# Designing a minibinder for the quinol monooxygenase YgiN

A strand edge offers backbone groups that need precisely placed hydrogen-bond partners, while a greasy helical surface needs a close fit. This site on YgiN, a quinol monooxygenase from Thermoactinomycetaceae, presents both, with charged residues around the rim. All structures and binding outcomes here are calculated, and none is measured.

Target: MNTHFGMYVKFTSHKGKRDLLVKELLTAAKNLQSIEGCLLYIINSSSSDENTVWVTEVWESPEAHKASLLLEESKAAIERAKNLIISVESIELSTIGGKGL

Starting binder: GRELLSEEAFQRMKPILVRRFRELRRRGRFEEFLRIVRSYNMSQSQKNELANALIRVLNEEAEEGDEDEDEDAAEFFAVIMLLIQAFQ

Computed backbone of the complex, before any changes:
Amino acid sequence: MNTHFGMYVKFTSHKGKRDLLVKELLTAAKNLQSIEGCLLYIINSSSSDENTVWVTEVWESPEAHKASLLLEESKAAIERAKNLIISVESIELSTIGGKGL
Amino acid sequence: GRELLSEEAFQRMKPILVRRFRELRRRGRFEEFLRIVRSYNMSQSQKNELANALIRVLNEEAEEGDEDEDEDAAEFFAVIMLLIQAFQ
Repeated sequence: MNTHFGMYVKFTSHKGKRDLLVKELLTAAKNLQSIEGCLLYIINSSSSDENTVWVTEVWESPEAHKASLLLEESKAAIERAKNLIISVESIELSTIGGKGL
Repeated sequence: GRELLSEEAFQRMKPILVRRFRELRRRGRFEEFLRIVRSYNMSQSQKNELANALIRVLNEEAEEGDEDEDEDAAEFFAVIMLLIQAFQ
């Protein structure tokens, strides 16, 4: 059974900026639909914290994830987010499998 | 490989790295800062903590009226790239 490179990413937005951050992340997700190395990219708003967005990511490899961040569309999305985000935390995972994969 | 940075050493180094970040940014030597950070073997928790400290600096300086938005955005991108990706 092959594993994949998974991540949970927690973004904390500035107060009142979560919806804008979600919009930018949804744009990033749309751009990733054509990227073969991206297996899953799901944006979730926290039900209990109005300033928190979680992203569930699965990539074929760490190298595929890194290559995606170097795309001009990814750079632009990250750069547009610079004034929306207070903090970021990532948790690296070895994704074993599941529905949707 | 390099030894993983102990939590005690990281906590001593973090404020020093944040001060170096401000200094090297101001002098236009941001790439030198990135090389310094890459020289350490940090845990995932240490990477997250440092990245957030650097993001805080960038937010503070943007609020103080720093004028070069393109340079600030590129630095933000580089902080995200370095700390999330380069220490995997």

The 88-residue binder starts with helix 3 along the target's Ile85 to Glu92, and helix 4 against its Leu69, Leu70 and Ile78.

## Variant 1: A78L + I84V

In binder helix 4, Ala78 has no steady contact and Ile84 rests on target His65. Editing both favors predicted binding, and this becomes the best design so far.

The pose shifts: Leu78 reaches target Lys75 and Ile78, while Val84 settles on target Val88 and Ser90. Added nonpolar packing may help, though neither edit is isolated.

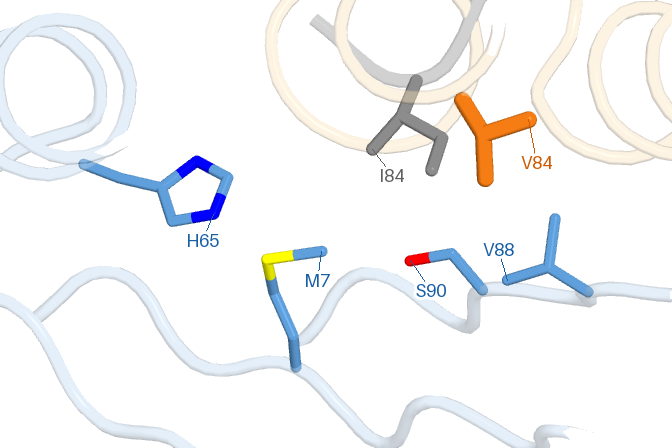
Close-up of I84V near target His65, Val88 and Ser90, with the old side chain gray, the new one orange and target residues blue. The close-ups each come from a single predicted structure, whose polar contacts are dashed; the description keeps to bonds found in a majority of the models.

## Variant 2: A74S + L82Y

Binder Ala74 touches target Glu79, and binder Leu82 lies against target Leu69 and Leu70. Per the model, binding after these edits moves downward, so both are dropped.

Ser74 hydrogen-bonds to Glu79, but Tyr82 finds no steady partner. An exposed hydrogen bond probably cannot repay the lost leucine packing.

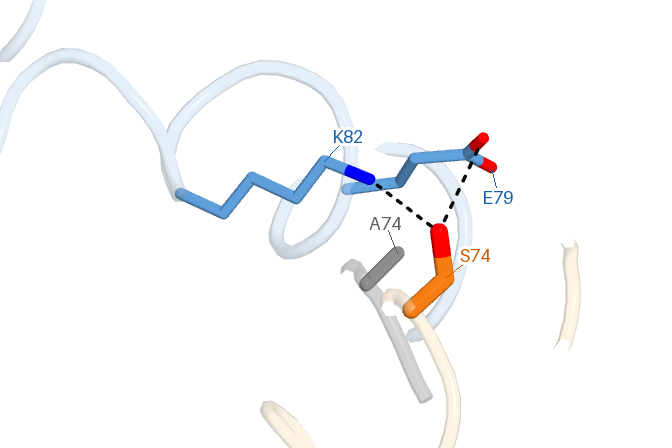
A74S beside target Glu79 and Lys82.

## Variant 3: N48S + E69W

Binder Asn48, in helix 3, touches target Glu89 and hydrogen-bonds to the backbone of target Ser90; binder Glu69 sits in a loop without steady contact. If this pair is applied, binding is expected to go down, and it is discarded.

Ser48 only grazes Glu89 and loses the backbone bond. Trp69 gains target Lys82 and Asn83, but these rim contacts apparently do not compensate.

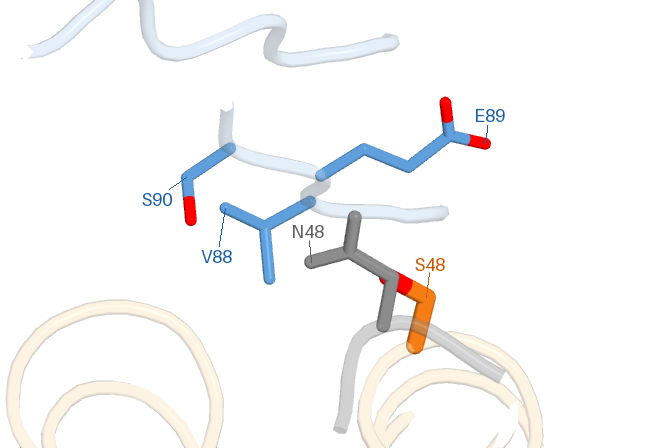
N48S with target Val88, Glu89 and Ser90.

## Variant 4: A73I

Binder Ala73, in helix 4, leans on target Lys82. Isoleucine here disfavors modelled binding, so alanine stays.

Ile73 touches the same lysine and nothing new. The contacts explain little, though a β-branched side chain suits a helix less well than alanine.

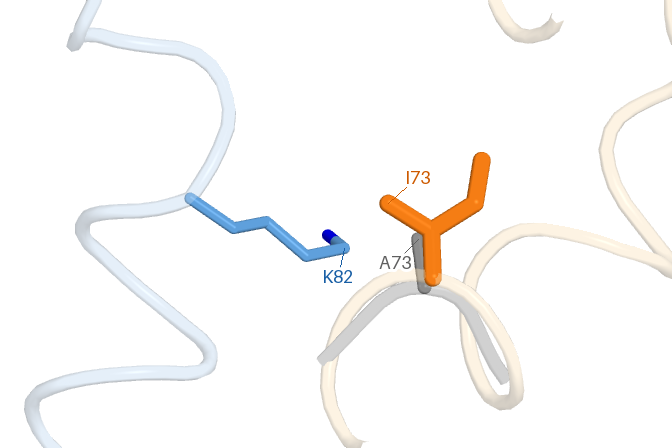
A73I next to target Lys82.

## Variant 5: N48Y + F77Y

Binder Asn48 bonds to the strand edge, and binder Phe77 nestles among target Ile78, Lys82 and Ile85. Predicted binding falls steeply with the two tyrosines, and neither is kept.

No reliable pose emerges. Tyr48 may be too bulky to bond to the backbone, or Tyr77 may push a hydroxyl into greasy surroundings.

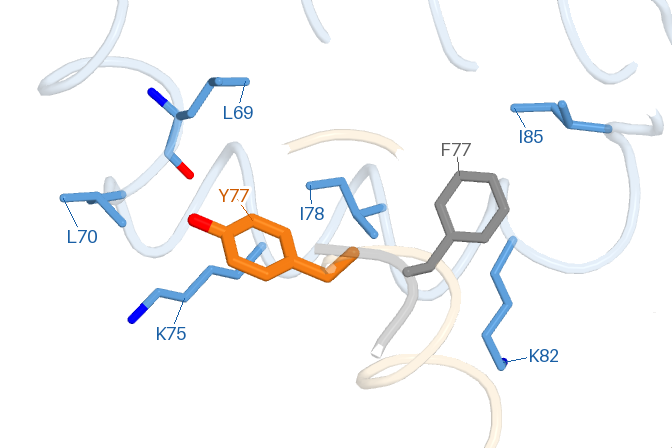
F77Y laid onto the earlier design's pose, near target Ile78, Lys82 and Ile85.

## Variant 6: N59I

Binder Asn59, in helix 3, contacts target His14. With isoleucine in its place, binding is expected to drop sharply, so the edit is rejected.

The model cannot place the binder with confidence. Asn59 bonded to the backbone of target Ile85 in the starting design, which suggests a polar role that isoleucine cannot fill.

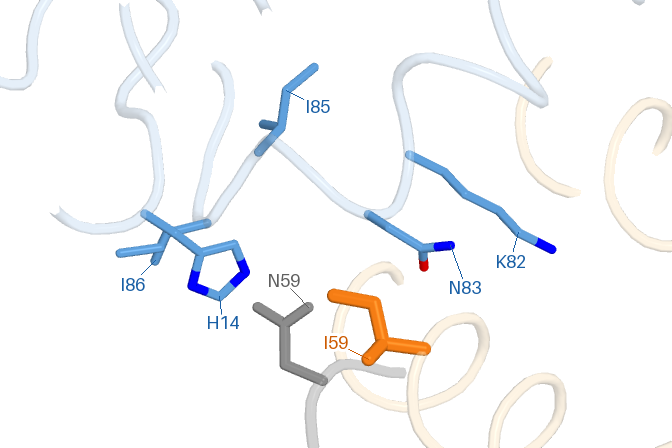
N59I near target His14, Ile85 and Ile86.

## Variant 7: E71D + A73L

In binder helix 4, Glu71 has no steady partner and Ala73 touches target Lys82. This pair strongly disfavors predicted binding and is set aside.

Asp71 also lacks a partner, Leu73 merely brushes Lys82, and binder Ala74 loses target Glu79. As with isoleucine, bulk at 73 may fit poorly, although Asp71 could share the blame.

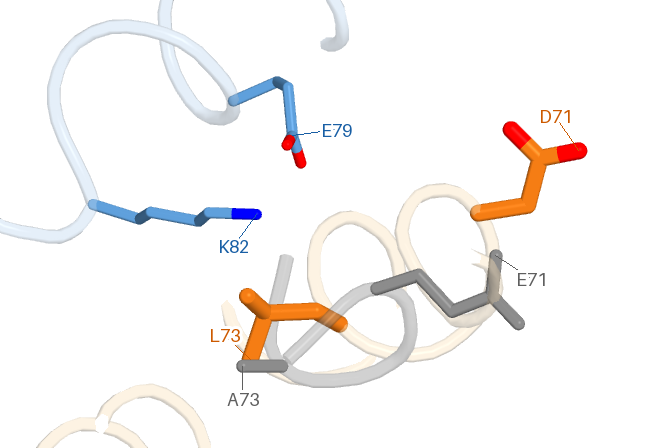
A73L and E71D with target Glu79 and Lys82.

## Variant 8: A74K + A86E

Binder Ala74 touches target Glu79, and binder Ala86, just past helix 4, touches target Lys66. Modelled binding moves downward with these edits, so both alanines remain.

Glu86 forms a salt bridge with Lys66, while Lys74 only rests against Glu79. Binder Leu78 loses target Ile78, perhaps giving up more than an exposed ion pair returns.

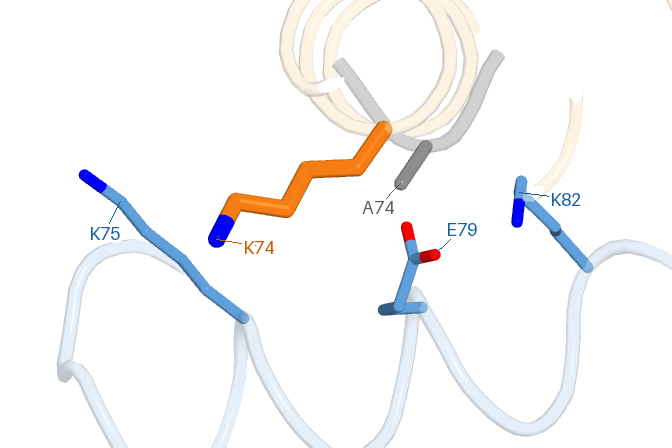
A74K near target Lys75, Glu79 and Lys82.

## Variant 9: Q85R

Binder Gln85, at the end of helix 4, touches target Met7 and hydrogen-bonds to target His65. If it becomes arginine, binding is predicted to go down, so glutamine stays.

Arg85 adds target Leu69 and a salt bridge to target Glu57, yet binder Leu78 again loses target Ile78. Stripping water from a large charged group may cost more than the bridge earns.

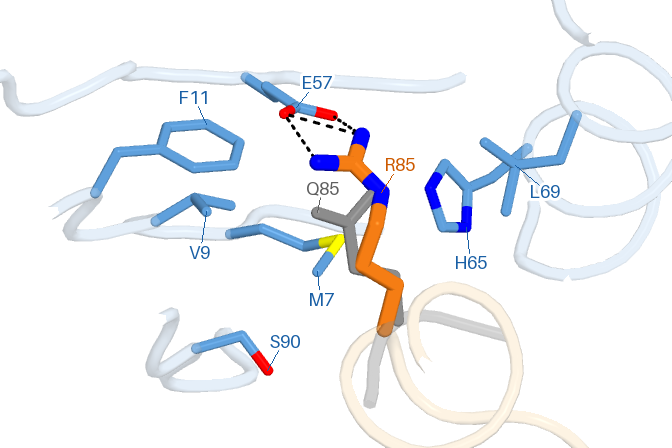
Q85R among target Met7, Glu57, His65 and Leu69.

## Variant 10: A86G

Binder Ala86 touches target Lys66. Glycine here has a roughly neutral influence on computed binding and is not adopted.

That contact disappears, while binder Leu78 picks up target Leu69. The methyl group at 86 seems to contribute little.

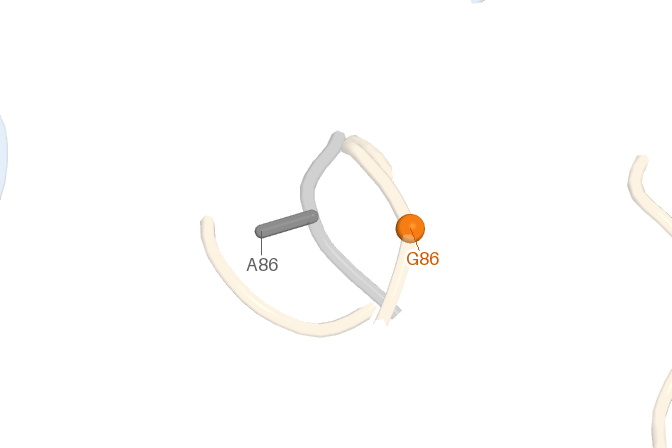
A86G, with the old binder laid onto the new pose and no target residue close enough to draw.

## Variant 11: F77K

Binder Phe77 sits against target Ile78, Lys82 and Ile85. Per the model, binding after this edit plunges, and phenylalanine is retained.

No dependable pose remains. Lysine removes the ring and probably brings a charge between nonpolar side chains, near the target's own Lys82.

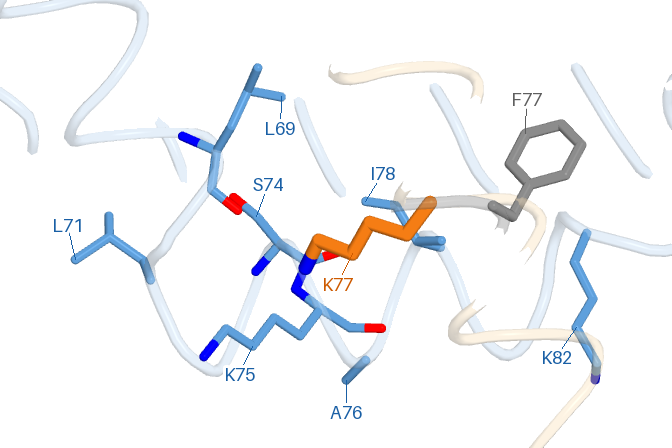
F77K laid onto the earlier design's pose, near target Lys75, Ile78 and Lys82.

## Variant 12: N59I + M81L

Binder Asn59 contacts target His14, and binder Met81, in helix 4, meets target Phe11 and Val88. If both are replaced, predicted binding goes far down, so the pair is dropped.

The pose is again uncertain. N59I did this alone, so little can be inferred about Leu81.

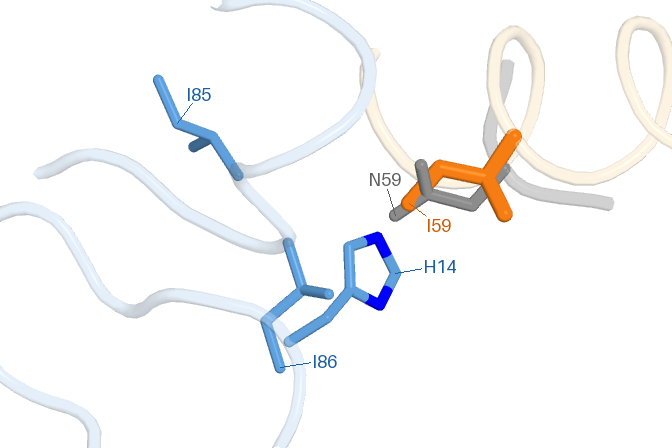
N59I beside target His14, Ile85 and Ile86.

## Variant 13: N52S + E69F + A73L

Binder Asn52, in helix 3, touches target Ser87 and bonds to the backbone of target Val88. Binder Glu69 has no steady contact, and binder Ala73 touches target Lys82. Together these edits heavily disfavor modelled binding, and none is kept.

The binder has no trustworthy placement. Serine may be too short to reach the backbone, but Leu73 is also suspect after variant 7.

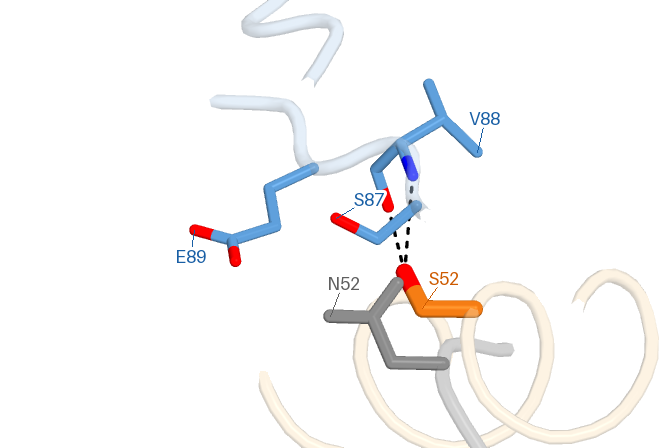
N52S facing target Ser87, Val88 and Glu89.

## Variant 14: F30A + M81L + Q85S

Binder Phe30, in helix 2, has no steady contact. Binder Met81 meets target Phe11 and Val88, and binder Gln85 engages target Met7 and His65. Computed binding moves upward, making this the best design so far.

Ala30 remains off the interface, and Leu81 trades Phe11 for target Ile78. Ser85 gives up the His65 bonds, while binder Val84 gains a backbone hydrogen bond with target Ser90. Helix 4 may seat better, but credit cannot be divided.

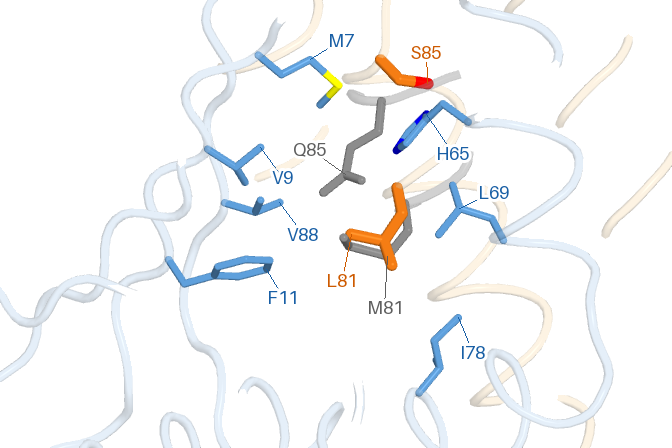
Q85S and M81L with target Met7, Phe11, His65, Ile78 and Val88.

## Variant 15: K47R

Binder Lys47, in helix 3, has no steady contact. If it becomes arginine, binding is expected to go up, and this is now the best design so far.

Arg47 only skims target Glu92, but binder Gln44 now touches target Ile91 and Glu92 and bonds to the strand backbone. The benefit may therefore be indirect.

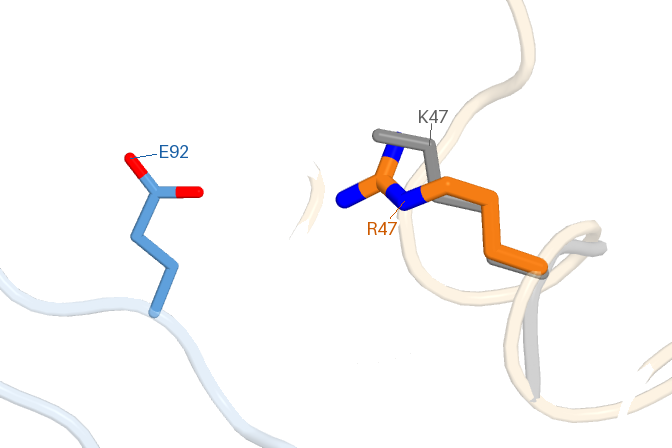
K47R near target Glu92.

## Variant 16: Q44K + N52V + L81F

Binder Gln44 bonds to the backbone of target Ser90 and Glu92, and binder Asn52 to that of target Val88. Binder Leu81 now lies on target Leu69 and Ile78. These edits disfavor predicted binding and are discarded.

Lys44 holds only Ser90, and Val52 cannot make the backbone bond. Phe81 trades Leu69 for target Phe11 and Val88, while binder Phe77 loses target Ile85. A loosened strand edge is a plausible cause.

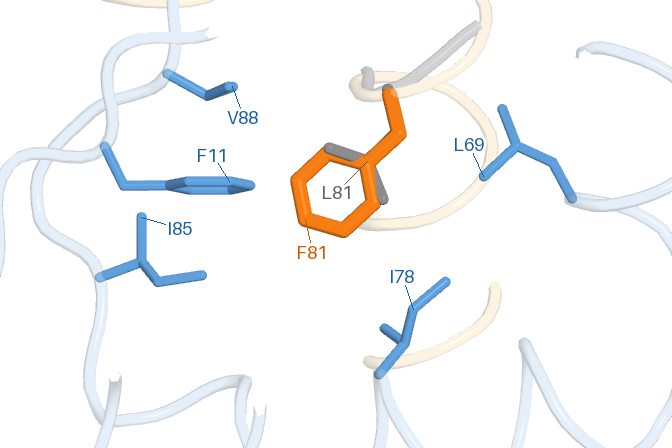
L81F among target Phe11, Leu69, Ile78, Ile85 and Val88.

## Variant 17: R47H + L78A

Binder Arg47 skims target Glu92, and binder Leu78 covers target Leu69 and Ile78. Per the model, binding moves far downward, so neither edit is kept.

His47 has no steady contact, and binder Gln44 loses its packing on target Ile91 and Glu92. Ala78 scarcely reaches the leucine's partners. Both parts of the interface probably suffer.

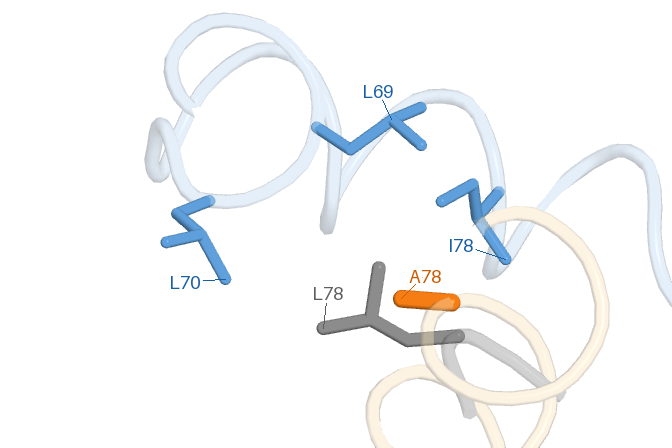
L78A with target Leu69, Leu70 and Ile78.

## Variant 18: E31K

Binder Glu31, in helix 2, has no steady contact. With lysine here, binding is predicted to stay about flat, and the edit is not adopted.

Lys31 has no partner either, so the charge is probably too distant to matter.

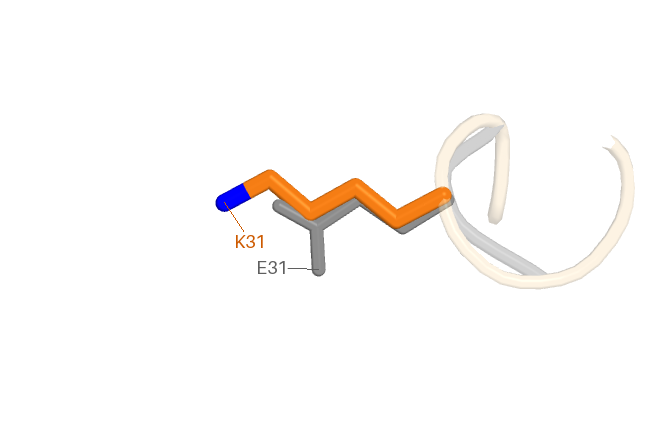
E31K, with no target residue close enough to draw.

## The final design

The overall best is variant 15, carrying F30A + K47R + A78L + M81L + I84V + Q85S. Its interface is confidently modelled, and its predicted binding is far better than the starting design's.

Final binder: GRELLSEEAFQRMKPILVRRFRELRRRGRAEEFLRIVRSYNMSQSQRNELANALIRVLNEEAEEGDEDEDEDAAEFFLVILLLVSAFQ

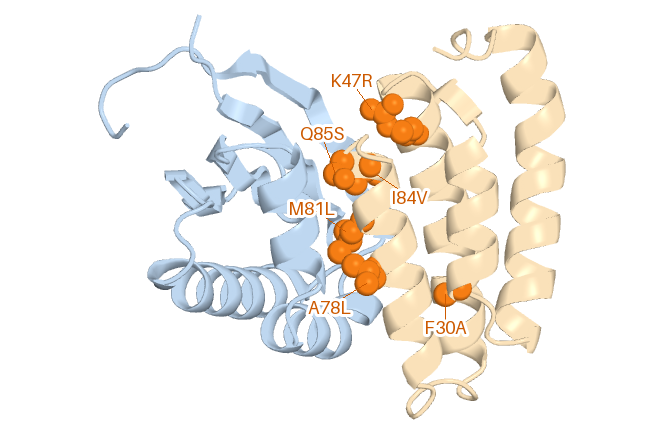
The final complex, with the target pale blue, the binder pale orange and side chains that differ from the start as orange spheres.

## What this target wants

Along the target's strand edge, the predictions favor amide side chains: binder Gln44, Asn48, Asn52 and Asn59 bond to the backbone between target Ile85 and Glu92. Binder Arg47 is preferred to lysine nearby. Only Asn59 is edited alone, but every variant replacing one of these amides fares worse.

Against target Leu69, Ile78, Ile85 and Val88, they favor nonpolar packing from binder Phe77, Leu78, Leu81, Leu82 and Val84. Small residues appear to suit binder positions 73, 74 and 85, though much of that evidence comes from combined edits.

They argue against charge at binder position 77, bulk at 73, and giving up backbone hydrogen bonds or nonpolar packing to gain salt bridges or rim contacts.